Substitutions in a minibinder against shikimate kinase

The target is shikimate kinase from Peptostreptococcaceae: MEKGKLESYNIVFAGFMGVGKTTVSSHLAKLLNREVIETDTYIVEKASMDIPSIFDKFGENHFRDLESESVAEISKKRGVIISCGGGAVIREKNVLELKESGIIIRLTATPNTVLQRVKDSNERPILNGHMNTEFIASLMEKRDNFYSNAADITISTDGKTVDEVAKECIEKSVSFIESK

The starting design is a 65-residue minibinder: MKKFLKELAKELKNLPEETQKEFIEALMSVPPEEREKIIKEYGYFLMIQGLPFEALLDFLKNIKK

Folding the sequences together gives this model.
């Protein structure tokens, strides 16, 4: 019954990198039998090149334009889970479009949790050698207003299993819809 | 590659002269062979997150310590 009220809504995850968006969205997709669309992956496929190459060849504004185009296209879908890249909710237009078809859930985690997840990836060895919780916290603070303004719901991942977070997402989304 | 570095240089020149000097000092404290790689790795990381150019300066100052 609770899941049935969500059927026509997209569920949109926003938040800083390393807060658990991919893991929670993947688990929630299994619970709800829904497709997951990651905005950064969509942009890569749309551009036929990786994101560093987009920045190198065309610059940041071009990437942001591709991101906005991707959000507009994805927001036309219904009943999907959307995992947003960290910058996708900076432009107000993107936020408005995402809210027209869905509910924006901001996931949060402590700076220490984010740092540990970034270090565990080992994708960027130079970053890992120079990152600390104070630096991560300062970056998270610079984005806080954008995520706060975009979110319909905010859910902490701290001290919770992925399943607990996903079930909280469902519960709070149903409550959000009913309060409208 | 060249577009990103040109945008970075343009943003830097719009900052106060003292801040420009701080950026250059911080960058020069990095071994020459690593400078471009550090700027690109951190620049891409920050830009993907939509973080402002000033965050790169803060990172470079943090390395200097």
């Amino acid at each position: 019954m609770e899941k049935g009220k969500l059927e026509s809504y997209n569920i949109v995850f926003a938040g800083f990198m390393g807060v658990g968006k991919t893991t929670v969205s993947s688990h929630l997709a299994k619970l709800l039998n829904r497709e997951v669309i990651e905005t950064d992956t969509y942009i890569v496929e749309k551009a036929s090149m990786d994101i560093p190459s987009i920045f190198d060849k065309f610059g940041e504004n071009h990437f942001r334009d591709l991101e906005s185009e991707s959000v507009a296209e994805i927001s036309k879908k219904r009943g999907v889970i959307i995992s947003c890249g960290g910058g996708a909710v900076i432009r107000e237009k993107n936020v408005l479009e995402l809210k027209e078809s869905g509910i924006i859930i901001r996931l949060t985690a402590t700076p220490n949790t984010v740092l540990q997840r970034v270090k565990d990836s080992n994708e960027r060895p130079i970053l890992n050698g120079h990152m600390n919780t104070e630096f991560i916290a300062s970056l998270m603070e610079k984005r806080d207003n954008f995520y706060s303004n975009a979110a319909d719901i905010t859910i902490s991942t701290d001290g919770k299993t992925v399943d607990e977070v996903a079930k909280e997402c469902i519960e709070k989304s149903v409550s959000f819809i009913e309060s409208k | 590659m060249k577009k990103f570095l040109k945008e970075l240089a343009k943003e830097l020149k719009n900052l106060p002269e003292e801040t420009q000097k701080e950026f250059i000092e911080a960058l020069m404290s990095v071994p020459p062979e690593e400078r471009e790689k550090i700027i690109k790795e951190y620049g891409y990381f920050l830009m993907i997150q939509g973080l402002p150019f000033e965050a790169l300066l803060d990172f470079l100052k943090n390395i200097k310590k």

The target site includes a stretch from Ile51 to Arg64, another from Glu123 to Tyr147, and nearby Met17, Asp40, Gly86 and Gly87. All structures and binding effects here are predicted by computer, not measured in a laboratory. Each mutant is built on the best design so far and compared with it. Substitutions are always in the binder, and the residues they contact are the target's.

The first mutant changes tyrosine 42 to phenylalanine in helix 3 and asparagine 62 to glutamate in helix 4. Neither has known contacts, since the starting design cannot be placed reliably. The mutant is expected to be a stronger binder, and both substitutions stay. Phe42 packs on target Leu127 and Phe135, while Glu62 hydrogen-bonds to Asn132. Dropping the hydroxyl may suit that greasy patch, though either change could be responsible.

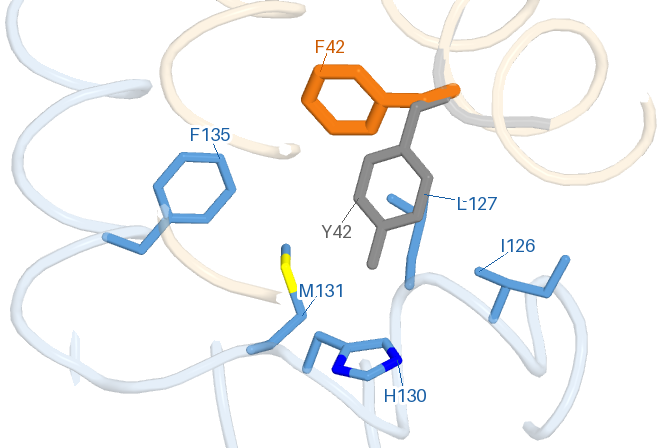
Tyrosine 42 to phenylalanine near target Leu127 and Phe135, with the old side chain gray, the new one orange and target residues blue. Here and below, any dashes link polar atoms that lie close in one sampled model; the description keeps to bonds found in a majority of the models.

Next come phenylalanine 4 to histidine, phenylalanine 42 to asparagine and phenylalanine 45 to leucine. Phe4, in helix 1, grazes target Phe55 and Asp56; Phe42 contacts Leu127 and Phe135; Phe45, in helix 3, contacts Met17, Arg124, Leu127 and Leu139. Computed binding drops sharply, and no reliable placement remains. Losing so much hydrophobic surface is a plausible cause.

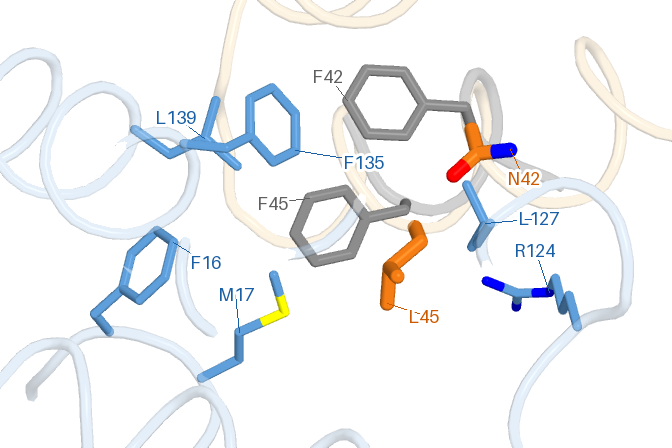
Phenylalanine 45 to leucine and phenylalanine 42 to asparagine, near target Met17, Leu127 and Phe135.

Lysine 3 to glutamate alters a helix 1 residue lying against target Lys57 and Phe58. This mutant ranks higher and is carried forward. Glu3 keeps the Phe58 contact, and binder Glu7 gains hydrogen bonds to Asn61, although a few contacts elsewhere lapse. Removing a positive charge beside Lys57 probably relieves repulsion.

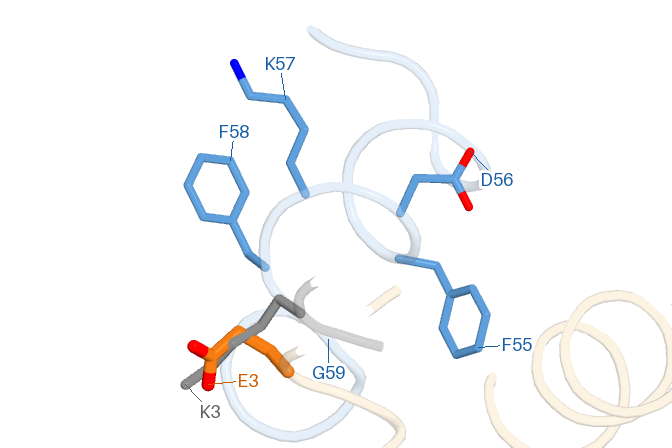
Lysine 3 to glutamate, near target Lys57 and Phe58.

Glutamate 7 to glutamine is paired with phenylalanine 45 to tyrosine. Glu7 hydrogen-bonds to Asn61 and the Glu60 backbone, and Phe45 sits among Met17, Arg124, Leu127, Met131 and Leu139. The pair underperforms in silico. Gln7 bonds only to Glu60, and Tyr45 loses Met131 and Leu139, perhaps because a hydroxyl fits poorly among nonpolar side chains.

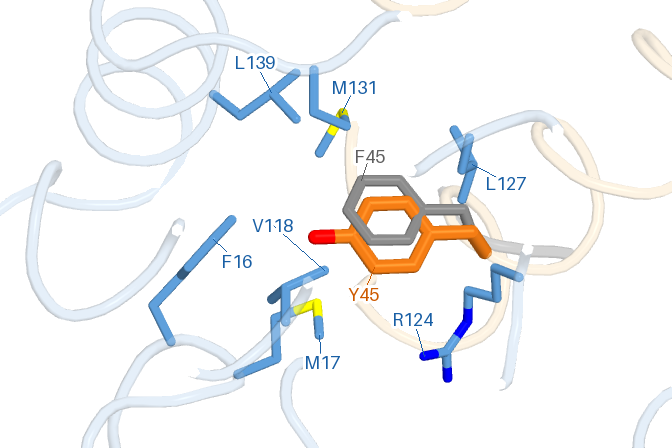
Phenylalanine 45 to tyrosine, near target Met17, Leu127, Met131 and Leu139.

Glutamate 41 to asparagine shortens a helix 3 residue that rests on target Arg124, Pro125 and Ile126 and hydrogen-bonds to the backbone of Ile126 and Leu127. The ranking is essentially unchanged, so Glu41 stays. Asn41 touches only Ile126, suggesting that those hydrogen bonds contribute little.

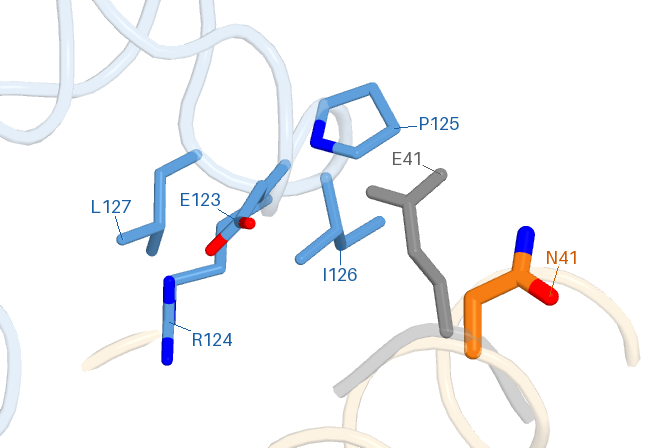
Glutamate 41 to asparagine, beside target Arg124 through Leu127.

Another mutant combines glutamate 41 to valine, at the same site, with leucine 51 to arginine, in a loop that contacts target Phe16 and Leu139. By the model, it is far less likely to bind, and its position becomes uncertain. Arginine may be unwelcome on a hydrophobic patch near Lys142 and Arg143, and valine is also a poor helix former.

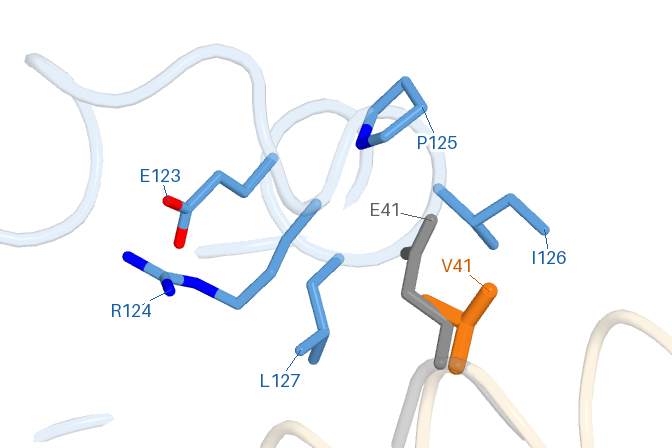
Glutamate 41 to valine, laid onto the earlier design's pose near target Arg124 through Leu127.

Glutamate 7 to lysine comes with isoleucine 38 to glutamine. Glu7 bonds to target Glu60 and Asn61, while Ile38, in helix 3, leans on Ile126. The mutant ranks far lower, with no dependable binding arrangement. Lysine cannot accept hydrogen bonds from backbone amides and glutamine is less hydrophobic, so both may contribute.

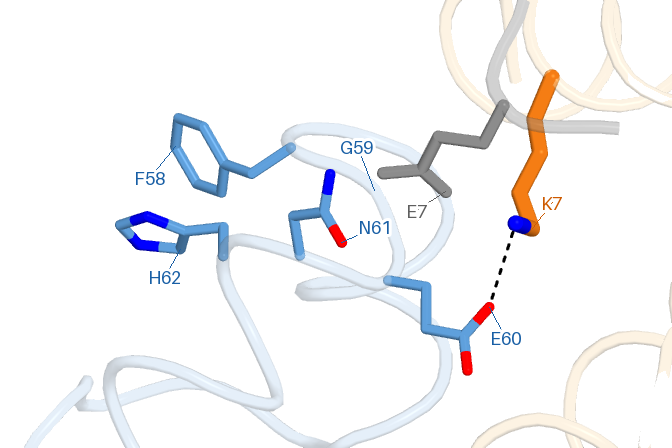
Glutamate 7 to lysine, near target Glu60 and Asn61.

Leucine 51 to phenylalanine and isoleucine 63 to asparagine follow. Leu51 touches Phe16 and Leu139, and Ile63, in helix 4, touches His130. A much weaker binder is expected, and the model cannot settle on a placement. The ring may crowd its site, or asparagine may remove useful nonpolar packing.

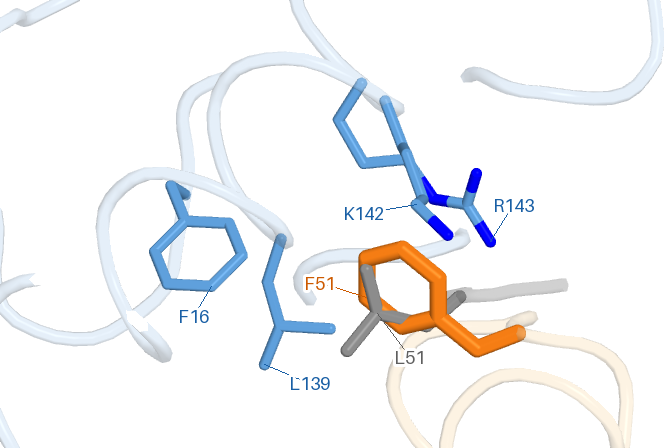
Leucine 51 to phenylalanine, near target Phe16, Leu139, Lys142 and Arg143.

Glutamate 7 to aspartate and isoleucine 63 to valine shorten the residues facing target Glu60 and Asn61, and His130, respectively. Computed binding goes up, and both are kept. Asp7 retains a bond to the Glu60 backbone, and Val63 still meets His130. Binder Glu3 and Phe4 gain backbone hydrogen bonds to Asp56 and Phe55, while binder Lys40 loses its salt bridge to Asp56. Helix 1 may be seating more snugly.

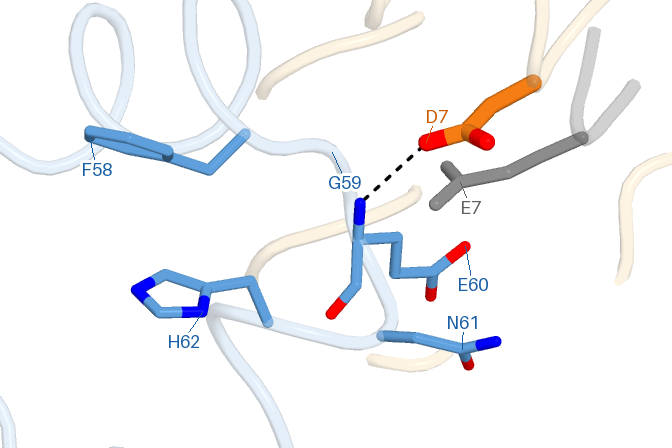
Glutamate 7 to aspartate, near target Glu60 and Asn61.

The next substitutions are glutamate 3 to phenylalanine and methionine 47 to valine. Glu3 contacts Asp56, Lys57 and Phe58; Met47, in helix 3, packs on Phe55 and Glu60 and bonds through its backbone to Arg64. This mutant ranks lower. Both new side chains reach additional target residues, but backbone hydrogen bonds from binder positions 3, 4 and 48 disappear. Extra packing apparently does not compensate.

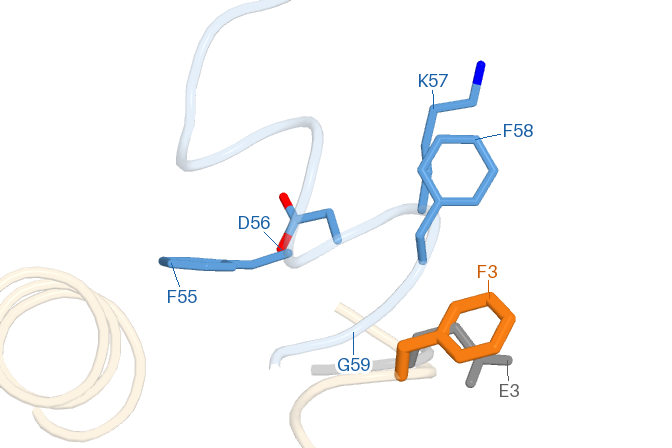
Glutamate 3 to phenylalanine, beside target Asp56 through Gly59.

Glutamate 11 to lysine, leucine 27 to arginine and isoleucine 48 to arginine arrive together. Only Ile48, in helix 3, has steady contacts, packing on Ile51 and Phe55 and bonding through its backbone to Arg64 and Gly87. The mutant outperforms the best design so far in silico and replaces it. Lys11 forms a salt bridge with Glu60. Arg48 forms one with Asp40 and preserves the packing, despite sitting near the like-charged Arg124. Arg27 stays off the interface, so the charge pairs are the likelier explanation.

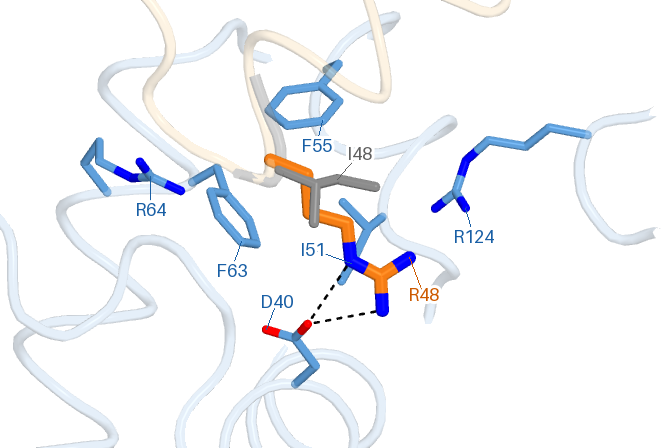
Isoleucine 48 to arginine, near target Asp40, Ile51, Phe55 and Arg124.

Then come asparagine 14 to alanine in helix 1, serine 29 to alanine in helix 2 and lysine 37 to glutamate in helix 3. Of these, only Lys37 touches the target, at Ile126. The model finds this mutant more likely to bind, and all three carry forward. Unchanged contacts offer no explanation, though alanine may stabilize the helices.

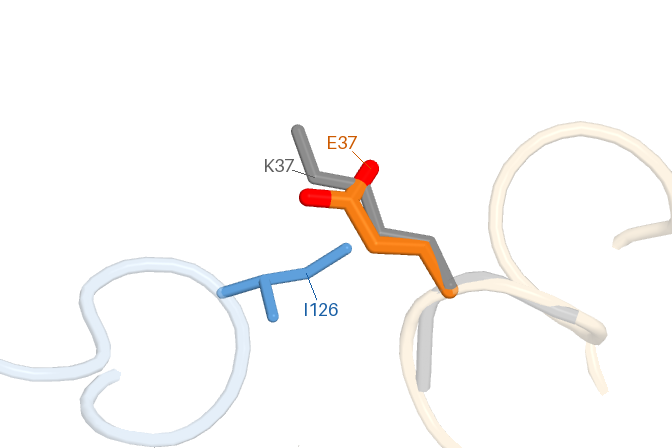
Lysine 37 to glutamate, beside target Ile126.

Leucine 15 to glutamine, at a loop position without lasting target contact, accompanies methionine 47 to leucine, which faces Phe55 and Glu60. Computed binding goes down. Leu47 loses Glu60 and binder Gln49 loses its bond to Arg143, although binder Glu41 gains hydrogen bonds. Branched leucine may fit less well than flexible methionine.

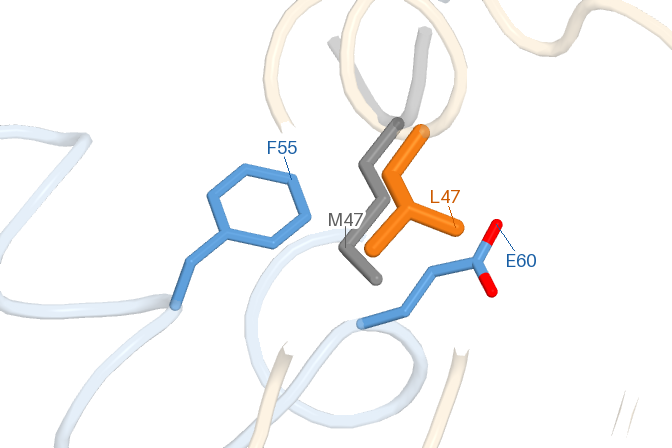
Methionine 47 to leucine, near target Phe55 and Glu60.

Methionine 47 to leucine, at that same site, now appears with valine 30 to isoleucine, in a loop away from the target. The mutant ranks much lower. Here Leu47 keeps methionine's partners and binder Phe42 gains some, so contacts do not explain the drop. The repeat casts suspicion on Leu47 without isolating it.

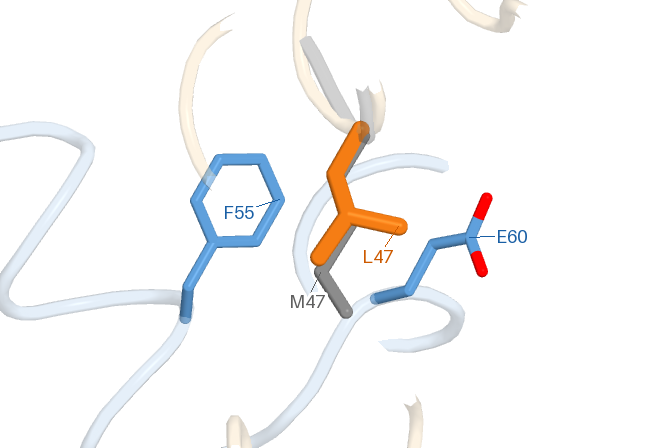
Methionine 47 to leucine again, with target Phe55 and Glu60.

Leucine 5 to tyrosine changes a helix 1 residue with no steady target contact. Computed binding holds roughly level, and Leu5 remains. Tyrosine does not engage the target either, which probably explains the tolerance.

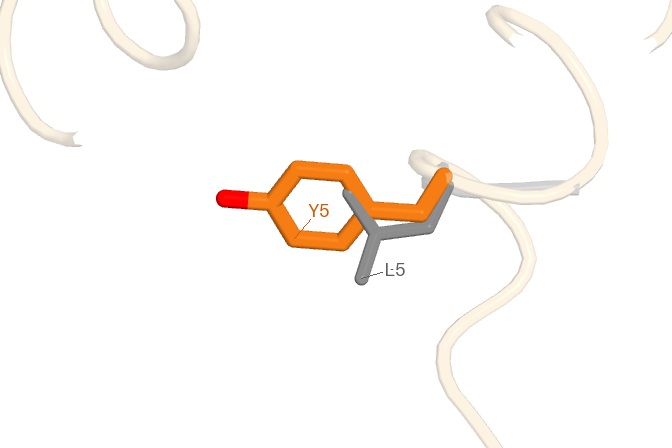
Leucine 5 to tyrosine, with no target residue close enough to draw.

Aspartate 7 to threonine joins phenylalanine 42 to isoleucine and glutamine 49 to alanine. Asp7 bonds to the Glu60 backbone, Phe42 packs on Leu127 and Phe135, and the backbone of Gln49, in helix 3, bonds to Arg143. The mutant is expected to bind far more weakly and cannot be positioned with confidence. Losing the carboxylate or the ring may matter, but the effects cannot be separated.

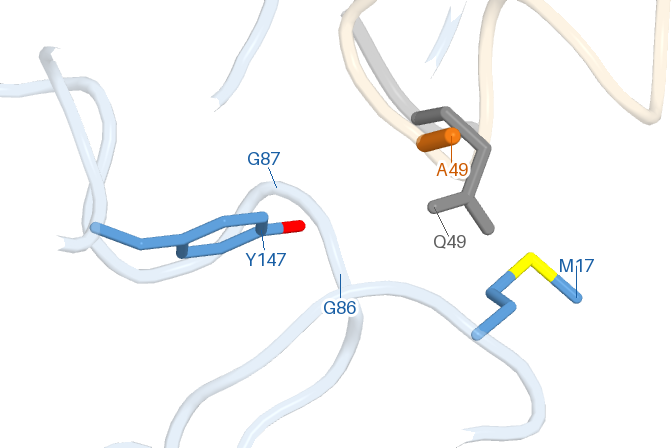
Glutamine 49 to alanine, near target Met17, Gly86, Gly87 and Tyr147.

Glutamate 41 to aspartate, arginine 48 to glycine and lysine 64 to glutamate are tried together. Glu41 contacts Ile126 and Leu127, Arg48 engages Asp40, Ile51, Phe55 and Arg64, and Lys64, in helix 4, has no regular partner. The mutant underperforms badly in silico. Asp41 loses Leu127, Glu64 stays free, and Gly48 keeps only the backbone bond to Arg64. Glycine is the chief suspect, since it removes the salt bridge and packing and tends to loosen helices.

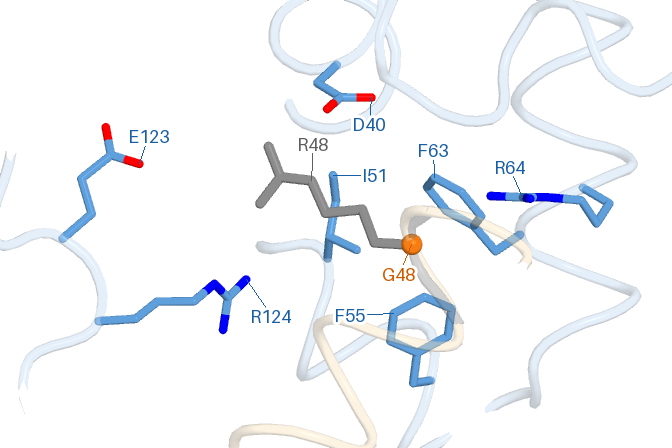
Arginine 48 to glycine, near target Asp40, Ile51, Phe55 and Arg64.

Methionine 1 to leucine and phenylalanine 4 to tyrosine alter residues that pack on target Asp56 and Phe55, respectively, and make backbone hydrogen bonds with them. Computed binding falls steeply. Leu1 only brushes Asp56, Tyr4 still packs on Phe55, and both hydrogen bonds vanish, suggesting that the start of the binder has shifted.

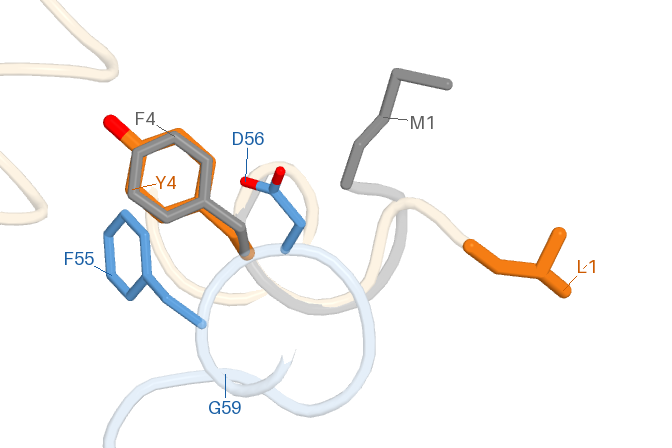
Phenylalanine 4 to tyrosine and methionine 1 to leucine, near target Phe55 and Asp56.

The best design overall is the mutant that introduced Ala14, Ala29 and Glu37. It ranks far above the start and has a confidently predicted interface: MKEFLKDLAKKLKALPEETQKEFIEARMAVPPEEREEIIKEFGYFLMRQGLPFEALLDFLKEVKK

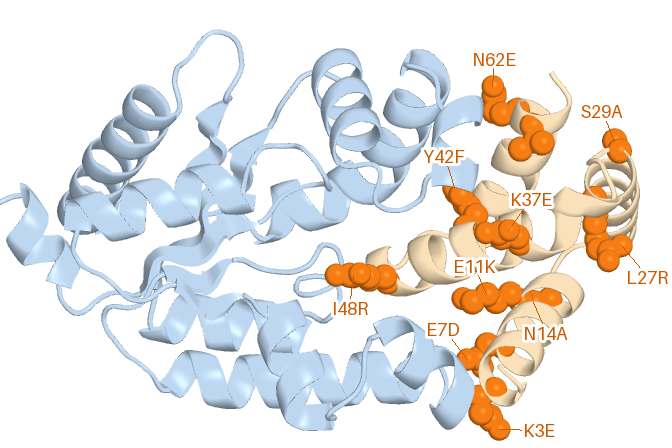
The final complex, with the target pale blue, the binder pale orange and side chains that differ from the start as orange spheres.

For this target, the predictions favor hydrophobic binder residues on the surface formed by Met17, Leu127, Phe135 and Leu139: phenylalanines at 42, 45 and 59, and leucine at 51. Around target Phe55 they favor binder Phe4 and Met47, with the backbone hydrogen bonds of positions 1, 3 and 4 intact.

Around these anchors, the favored binder has glutamate at 3 near target Lys57, aspartate at 7 for the Glu60 backbone, lysine at 11 for Glu60 and arginine at 48 for Asp40. Binder Asp58 pairs with Lys142, Glu62 bonds to Asn132, and a small nonpolar residue at 63 meets His130.

The predictions argue against replacing the phenylalanines at 4, 42 and 45, even with tyrosine, and against branched residues at 47, glycine at 48, bulkier residues at 51 and losing the acid at 7. Most of these warnings come from combined substitutions, so individual blame remains uncertain.